The target is a DinB family protein from Bacteroidota.

Target sequence: MNKEGIIQQLRVNHQKFCEAVLLLTDEEFISRANGKWTAGQQLDHIYRSVNALNLGLALPKFIIRLYAGKANRPSKTYEALIAKYKLRLGAGGKAVGRFLPREIGNKEKLSQKEKLINAVESLCKKINRYSEPQLDYYILPHPLLGKLTIREMLYFTIYHVEHHQNLTLKNLGK

Starting nanobody (VHH), numbered sequentially along the chain: DVQLQESGGGLVQAGGSLRLSCAASGSVSNFLMAGWWRQAPGKEREFVARILSNGVIKLADSVKGRFTISIDSAENTLALQMNRLKPEDTAVYYCFALAQKAYWGQGTQVTVSS

All structures and outcomes here were computed, not measured, with each effect judged by comparing predicted interfaces.

The first round made R50H and K58H in the binder's CDR2, and computed binding went down. R50 had formed a salt bridge with the target's E28, while K58 rested against the same glutamate. Both histidines hydrogen-bonded to E28, but the bridge was gone, and the binder's M33 lost contact with the target's A20. Histidine is shorter than either original residue and mostly uncharged, so it probably made a poorer partner for the carboxylate. The cost could not be divided between the mutations, and the starting nanobody remained the working design.

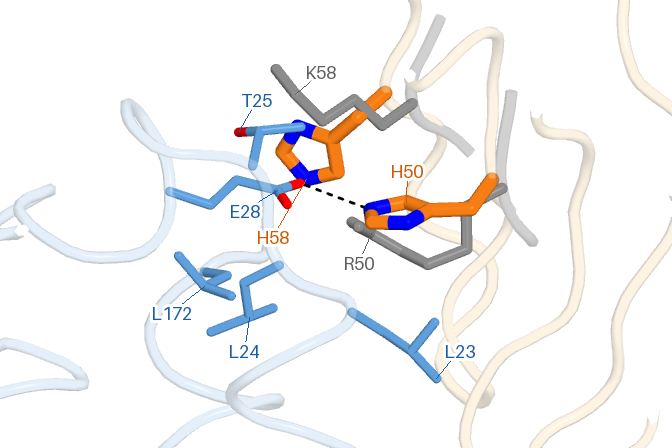
R50H and K58H beside the target's L23, T25 and E28, with old side chains in gray, new ones in orange and target residues in blue. The close-ups each come from a single predicted structure, whose polar contacts are dashed; only those that persist from model to model count as bonds in the text.

R50F in CDR2, together with A102K in CDR3, was strongly disfavored by the calculation. The variant could not be placed reliably on the target. Phenylalanine had no charge with which to replace the arginine's bridge to E28, and the lysine altered a position whose backbone had hydrogen-bonded to the target's E19. Either could have been responsible, and neither was kept.

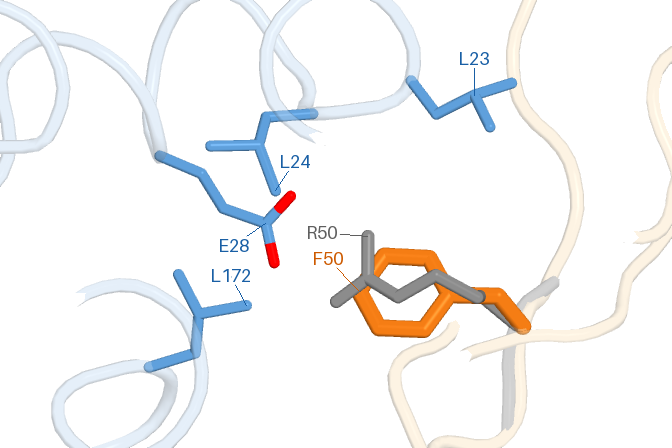
R50F, overlaid on the earlier design's pose, near the target's L23 and E28.

With R50Y alone, the nanobody was predicted to bind far more weakly, and its position on the target was again uncertain. This showed that a substitution at 50 was enough to unsettle the modelled complex. Tyrosine can donate a hydrogen bond, but a stiff, neutral ring apparently could not stand in for a flexible, positive side chain facing E28. R50 stayed.

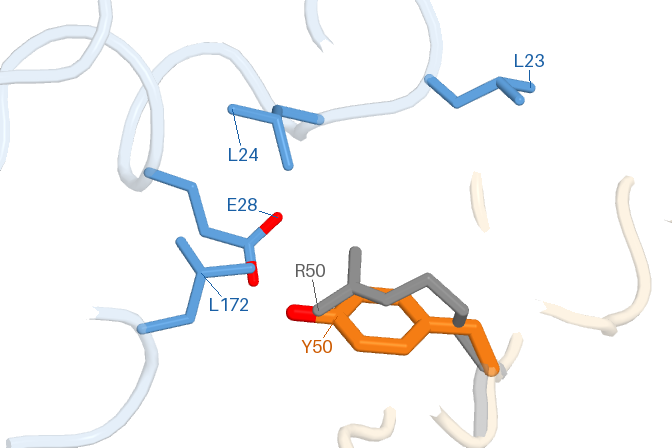
R50Y, superimposed on the earlier design's pose, with the target's L23 and E28.

The next round introduced A102L in CDR3, which outperformed the working design in silico. Where alanine had made a backbone hydrogen bond to the target's E19, leucine lay against that residue. New backbone hydrogen bonds to the target's K16 also appeared, from the binder's N30 and A99. Glutamate has a short hydrocarbon stem beneath its charge, and leucine may have covered it while helping the loops settle against the target helix. The A102L variant became the working design.

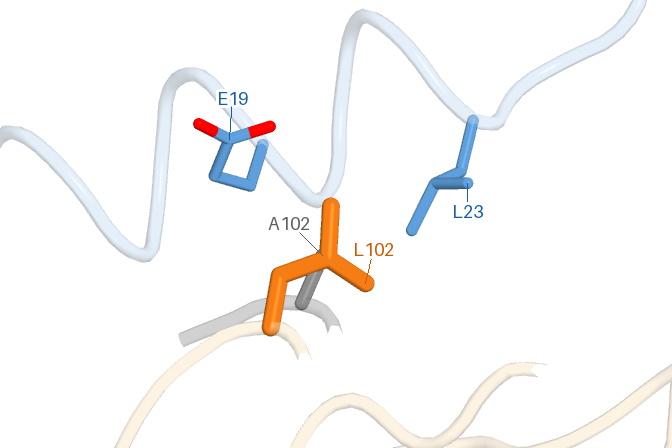
A102L next to the target's E19 and L23.

A99L and K101V, both in CDR3, left computed binding about the same. L99 only grazed the target's K16, to which A99 had hydrogen-bonded, and position 101 made no consistent contact as either lysine or valine. The binder's N30 lost its bond to K16, while Q100 reached the target's V12 and L102 reached its L23. The added nonpolar contact may have offset the lost bonds. With no clear gain, the pair was not carried forward.

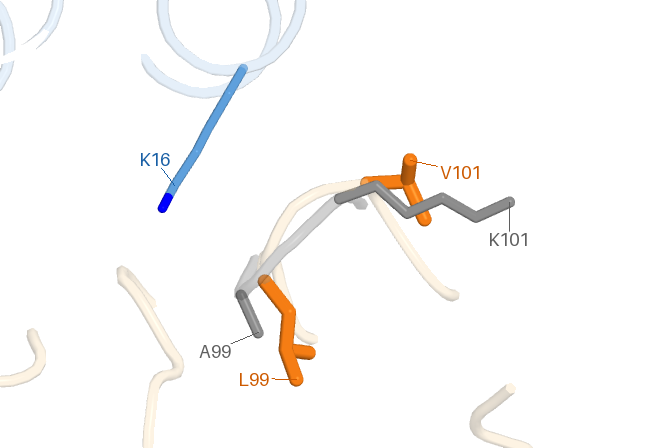
A99L and K101V, shown with the target's K16.

Computed binding fell sharply with L102H. The histidine lay against the target's L23 instead of E19, and the binder's framework residue W104 lost its own contact with L23. A polar ring may have intruded on the nonpolar cluster around that target leucine while giving up the fit against E19. L102 was retained.

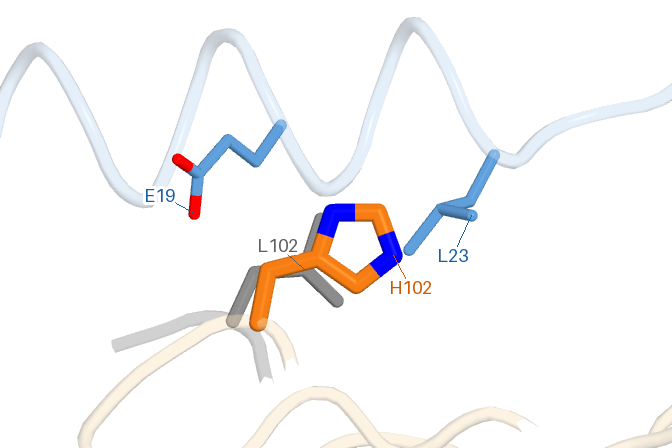
L102H with the target's E19 and L23.

M33I, in CDR1, was predicted to bind worse. Isoleucine touched the same target residues as methionine, A20, L23 and L169, and the binder's L52 gained contact with L169. However, N30 and A99 lost their hydrogen bonds to the target's K16, and W104 came away from L23. A side chain branched close to the backbone may have fitted this patch less easily than flexible methionine, shifting the rest of the binder. The working design kept M33.

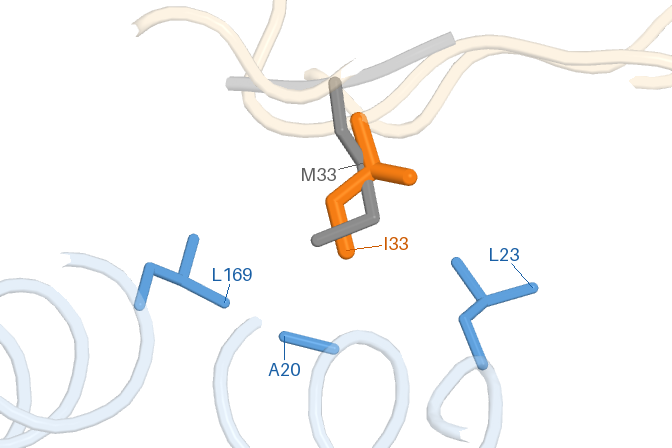
M33I among the target's A20, L23 and L169.

A round combining R50K with L102H underperformed by a wide margin in silico. K50 preserved the salt bridge to the target's E28 and hydrogen-bonded to the backbone of L23, while the binder's K58 moved from E28 to bond with the backbone of the target's L172. H102 hydrogen-bonded to E19 and touched L23, and W104 again lost its hold on L23. Since L102H had caused a large drop by itself, this said little about lysine at 50, except that it did not rescue the histidine. Both mutations were dropped.

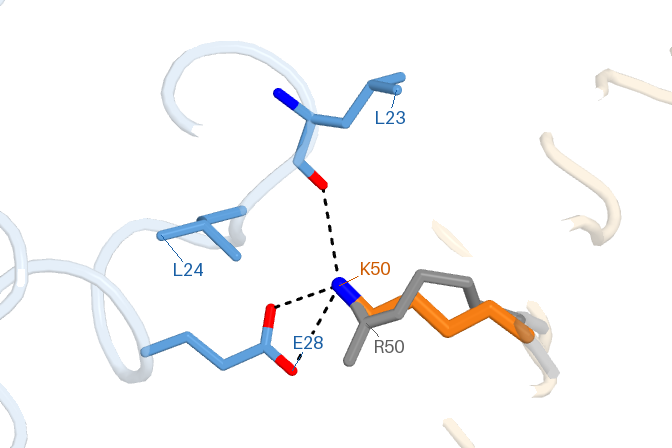
R50K near the target's L23, L24 and E28.

The calculation disfavored L102I. Isoleucine kept the contact with the target's E19 and added one with L23, while the binder's N30 lost its bond to K16. Those changes did not explain the decline well, since similar ones had accompanied A99L and K101V without a penalty. The two side chains match in size and are both nonpolar, so the position of the branch probably mattered. Leucine stayed in place.

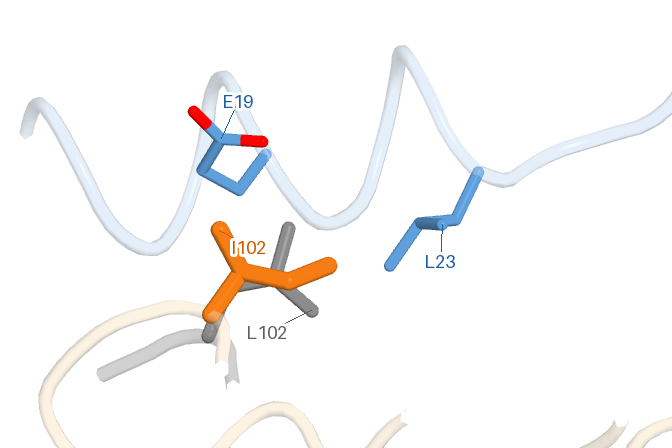
L102I alongside the target's E19 and L23.

When R50L in CDR2 was paired with A99E in CDR3, the nanobody was predicted to bind much worse. It adopted a different pose, in which L50 merely brushed the target's Y67 and E99 its L55. The bridge from position 50 to E28 and the backbone bond from position 99 to K16 were both gone. Losing the arginine was a plausible cause, given R50Y, but the added negative charge may also have contributed. The working design was unchanged.

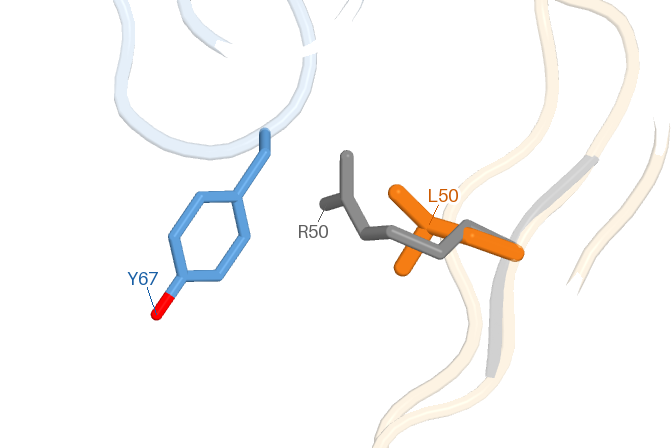
R50L near the target's Y67, with the old binder laid onto the new pose.

F96D, at the base of CDR3, made no appreciable difference to predicted binding. Phenylalanine had pressed against the target's L23, whereas aspartate hardly reached it, and the binder's N30 lost its bond to K16. Trading an aromatic ring for a charge beside a leucine would usually be costly. Here the ring seemed dispensable, perhaps because M33, W37, L98 and W104 of the binder still surrounded L23. With nothing gained, F96 was kept.

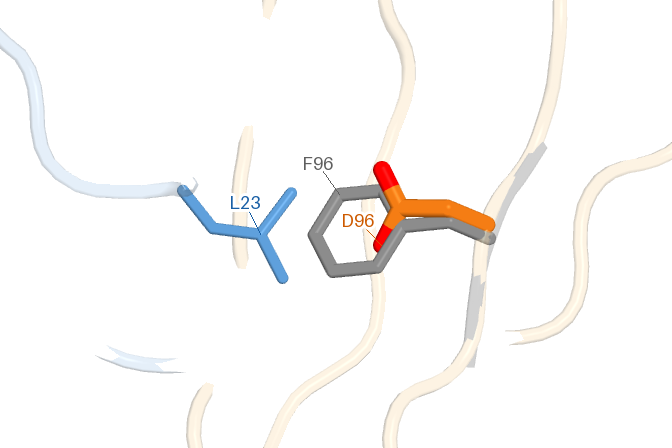
F96D facing the target's L23.

At the same position, F96W was predicted to bind more weakly. Tryptophan maintained the contact with the target's L23, but the framework residues W37 and W104 both lost theirs, and a new contact between the binder's K58 and the target's T25 did not compensate. The larger ring probably crowded its neighbors away from L23, which the small aspartate had not done. It was not adopted.

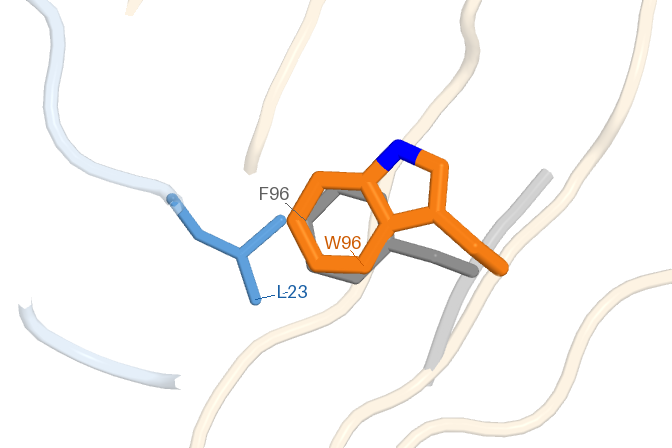
F96W against the target's L23.

L102R underperformed the working design in silico. Arginine formed a salt bridge with the target's E19, where leucine had simply rested, and also touched L23. Meanwhile, the binder's W37 and W104 lost contact with L23, and N30 lost its bond to K16. The new charge pair apparently did not repay the disturbance to the surrounding packing, so L102 remained.

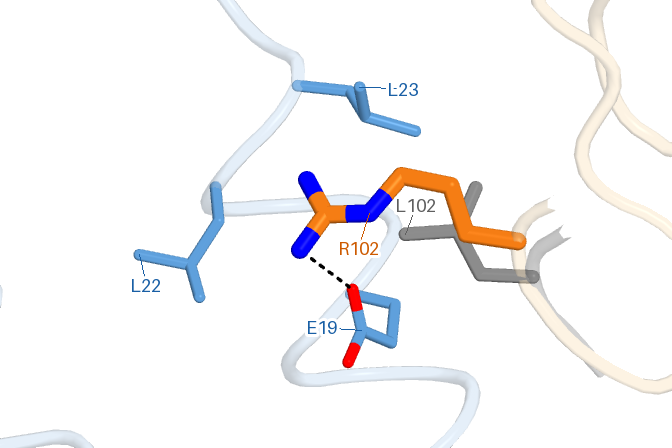
L102R with the target's E19, L22 and L23.

With L102D, computed binding dropped steeply, and no dependable binding arrangement emerged. The mutation replaced the leucine lying against the target's E19 with a short, negative side chain. Repulsion between the carboxylates, along with the loss of nonpolar surface, was a likely explanation. The mutation was discarded.

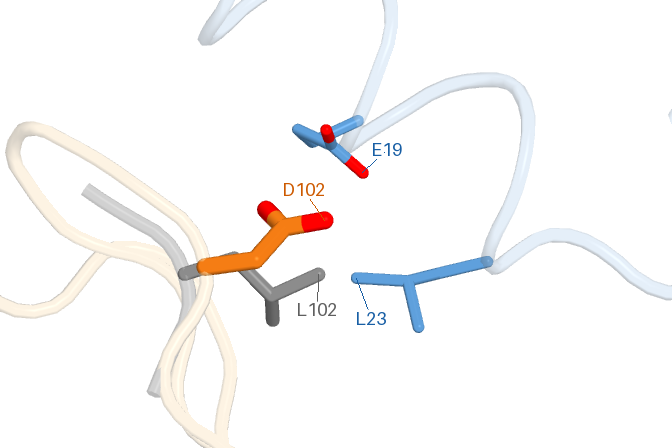
L102D, laid onto the earlier design's pose, near the target's E19 and L23.

L98K in CDR3 was predicted to bind far worse. L98 had nestled along the target helix against K16, E19, A20 and L23, and with lysine there the binder's placement became uncertain. Although lysine might in principle have paired with E19, it would also have brought a charge into a closely packed spot near the target's own K16. The working design retained L98.

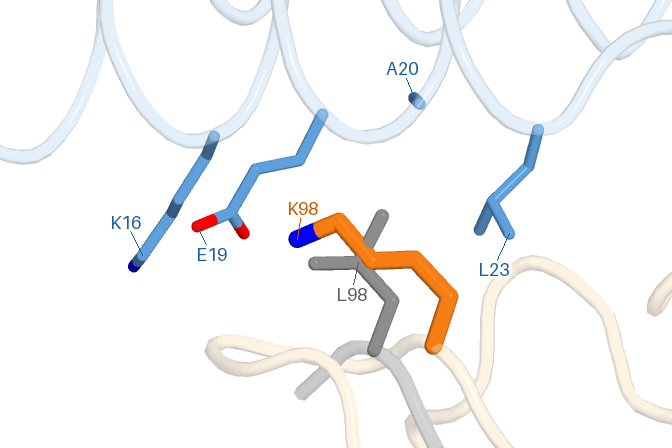
L98K amid the target's K16, E19, A20 and L23.

The calculation heavily disfavored R50P in CDR2 combined with L98D in CDR3, and it yielded no trustworthy placement. Proline could not bridge to the target's E28 and may have strained the binder's backbone, while aspartate put a charge where leucine had fitted against K16, E19, A20 and L23. Both positions had been sensitive to single mutations, so neither could be assigned the whole loss. Neither mutation was carried forward.

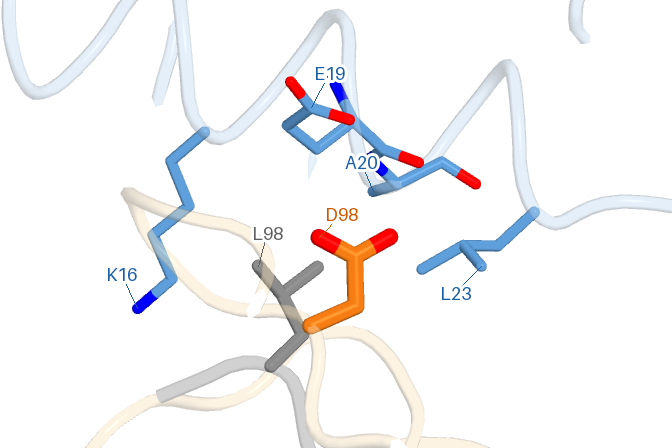
L98D, overlaid on the earlier design's pose, with the target's K16, E19, A20 and L23.

N54D and V56F, made together in CDR2, were predicted to bind more tightly. N54 had made no consistent contact, and D54 came just within reach of the target's K174. V56 had rested on the target's G173, whereas F56 lightly touched L172. An acid near the terminal lysine and a larger nonpolar group near the leucine were chemically reasonable matches, but such faint contacts did not fully explain the gain, and neither mutation was tested alone. Both entered the working design.

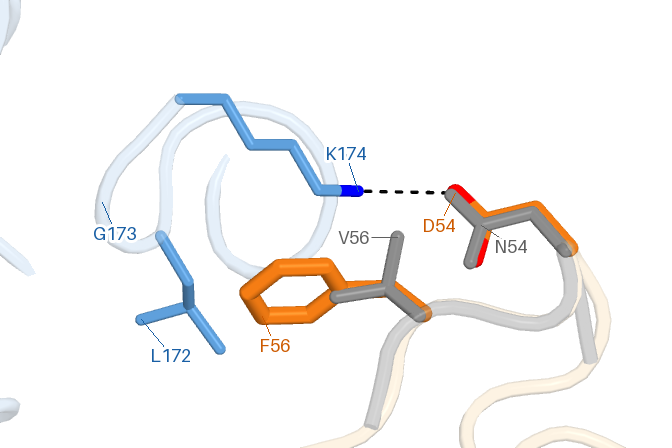
V56F and N54D near the target's L172, G173 and K174.

The best design overall carried N54D, V56F and A102L. It had a confidently modelled interface and was predicted to bind far better than the starting nanobody.

Its sequence was: DVQLQESGGGLVQAGGSLRLSCAASGSVSNFLMAGWWRQAPGKEREFVARILSDGFIKLADSVKGRFTISIDSAENTLALQMNRLKPEDTAVYYCFALAQKLYWGQGTQVTVSS

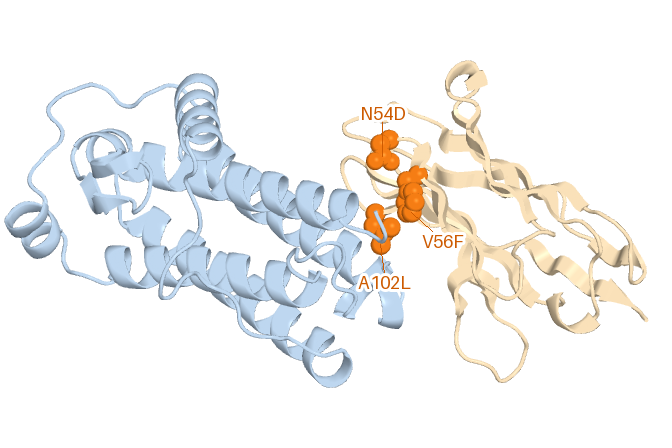
The whole final complex, with the target in pale blue, the binder in pale orange and the side chains that differ from the start as orange spheres.

The predictions favored a binder that enclosed the target's L23 in nonpolar side chains, supplied by M33, W37, F96, L98 and W104. L98 also lay along K16, E19 and A20, and a charged replacement there was strongly disfavored. Flexible methionine suited position 33 better than isoleucine, while position 96 tolerated a smaller residue but not the bulkier tryptophan. The binder's L32 extended the interface to K16, Q165 and L169, and F47 covered T25, although neither was varied.

Facing the target's E28, the calculation favored arginine at 50, which in the final model also hydrogen-bonded to the backbone of L23, with K58 alongside. Every variant with a neutral residue at 50 fared worse, and lysine remained unresolved. Against E19, leucine at 102 was preferred to alanine, isoleucine, histidine, arginine and aspartate. The backbone bonds from N30 and A99 to the target's K16 could be lost without a net penalty, and D54 with F56 was favored as a pair near the target's C-terminus. The main things the predictions argued against were removing the positive charge at 50, placing a charge at 98 or 102, and adding contacts at the expense of the tryptophans around L23.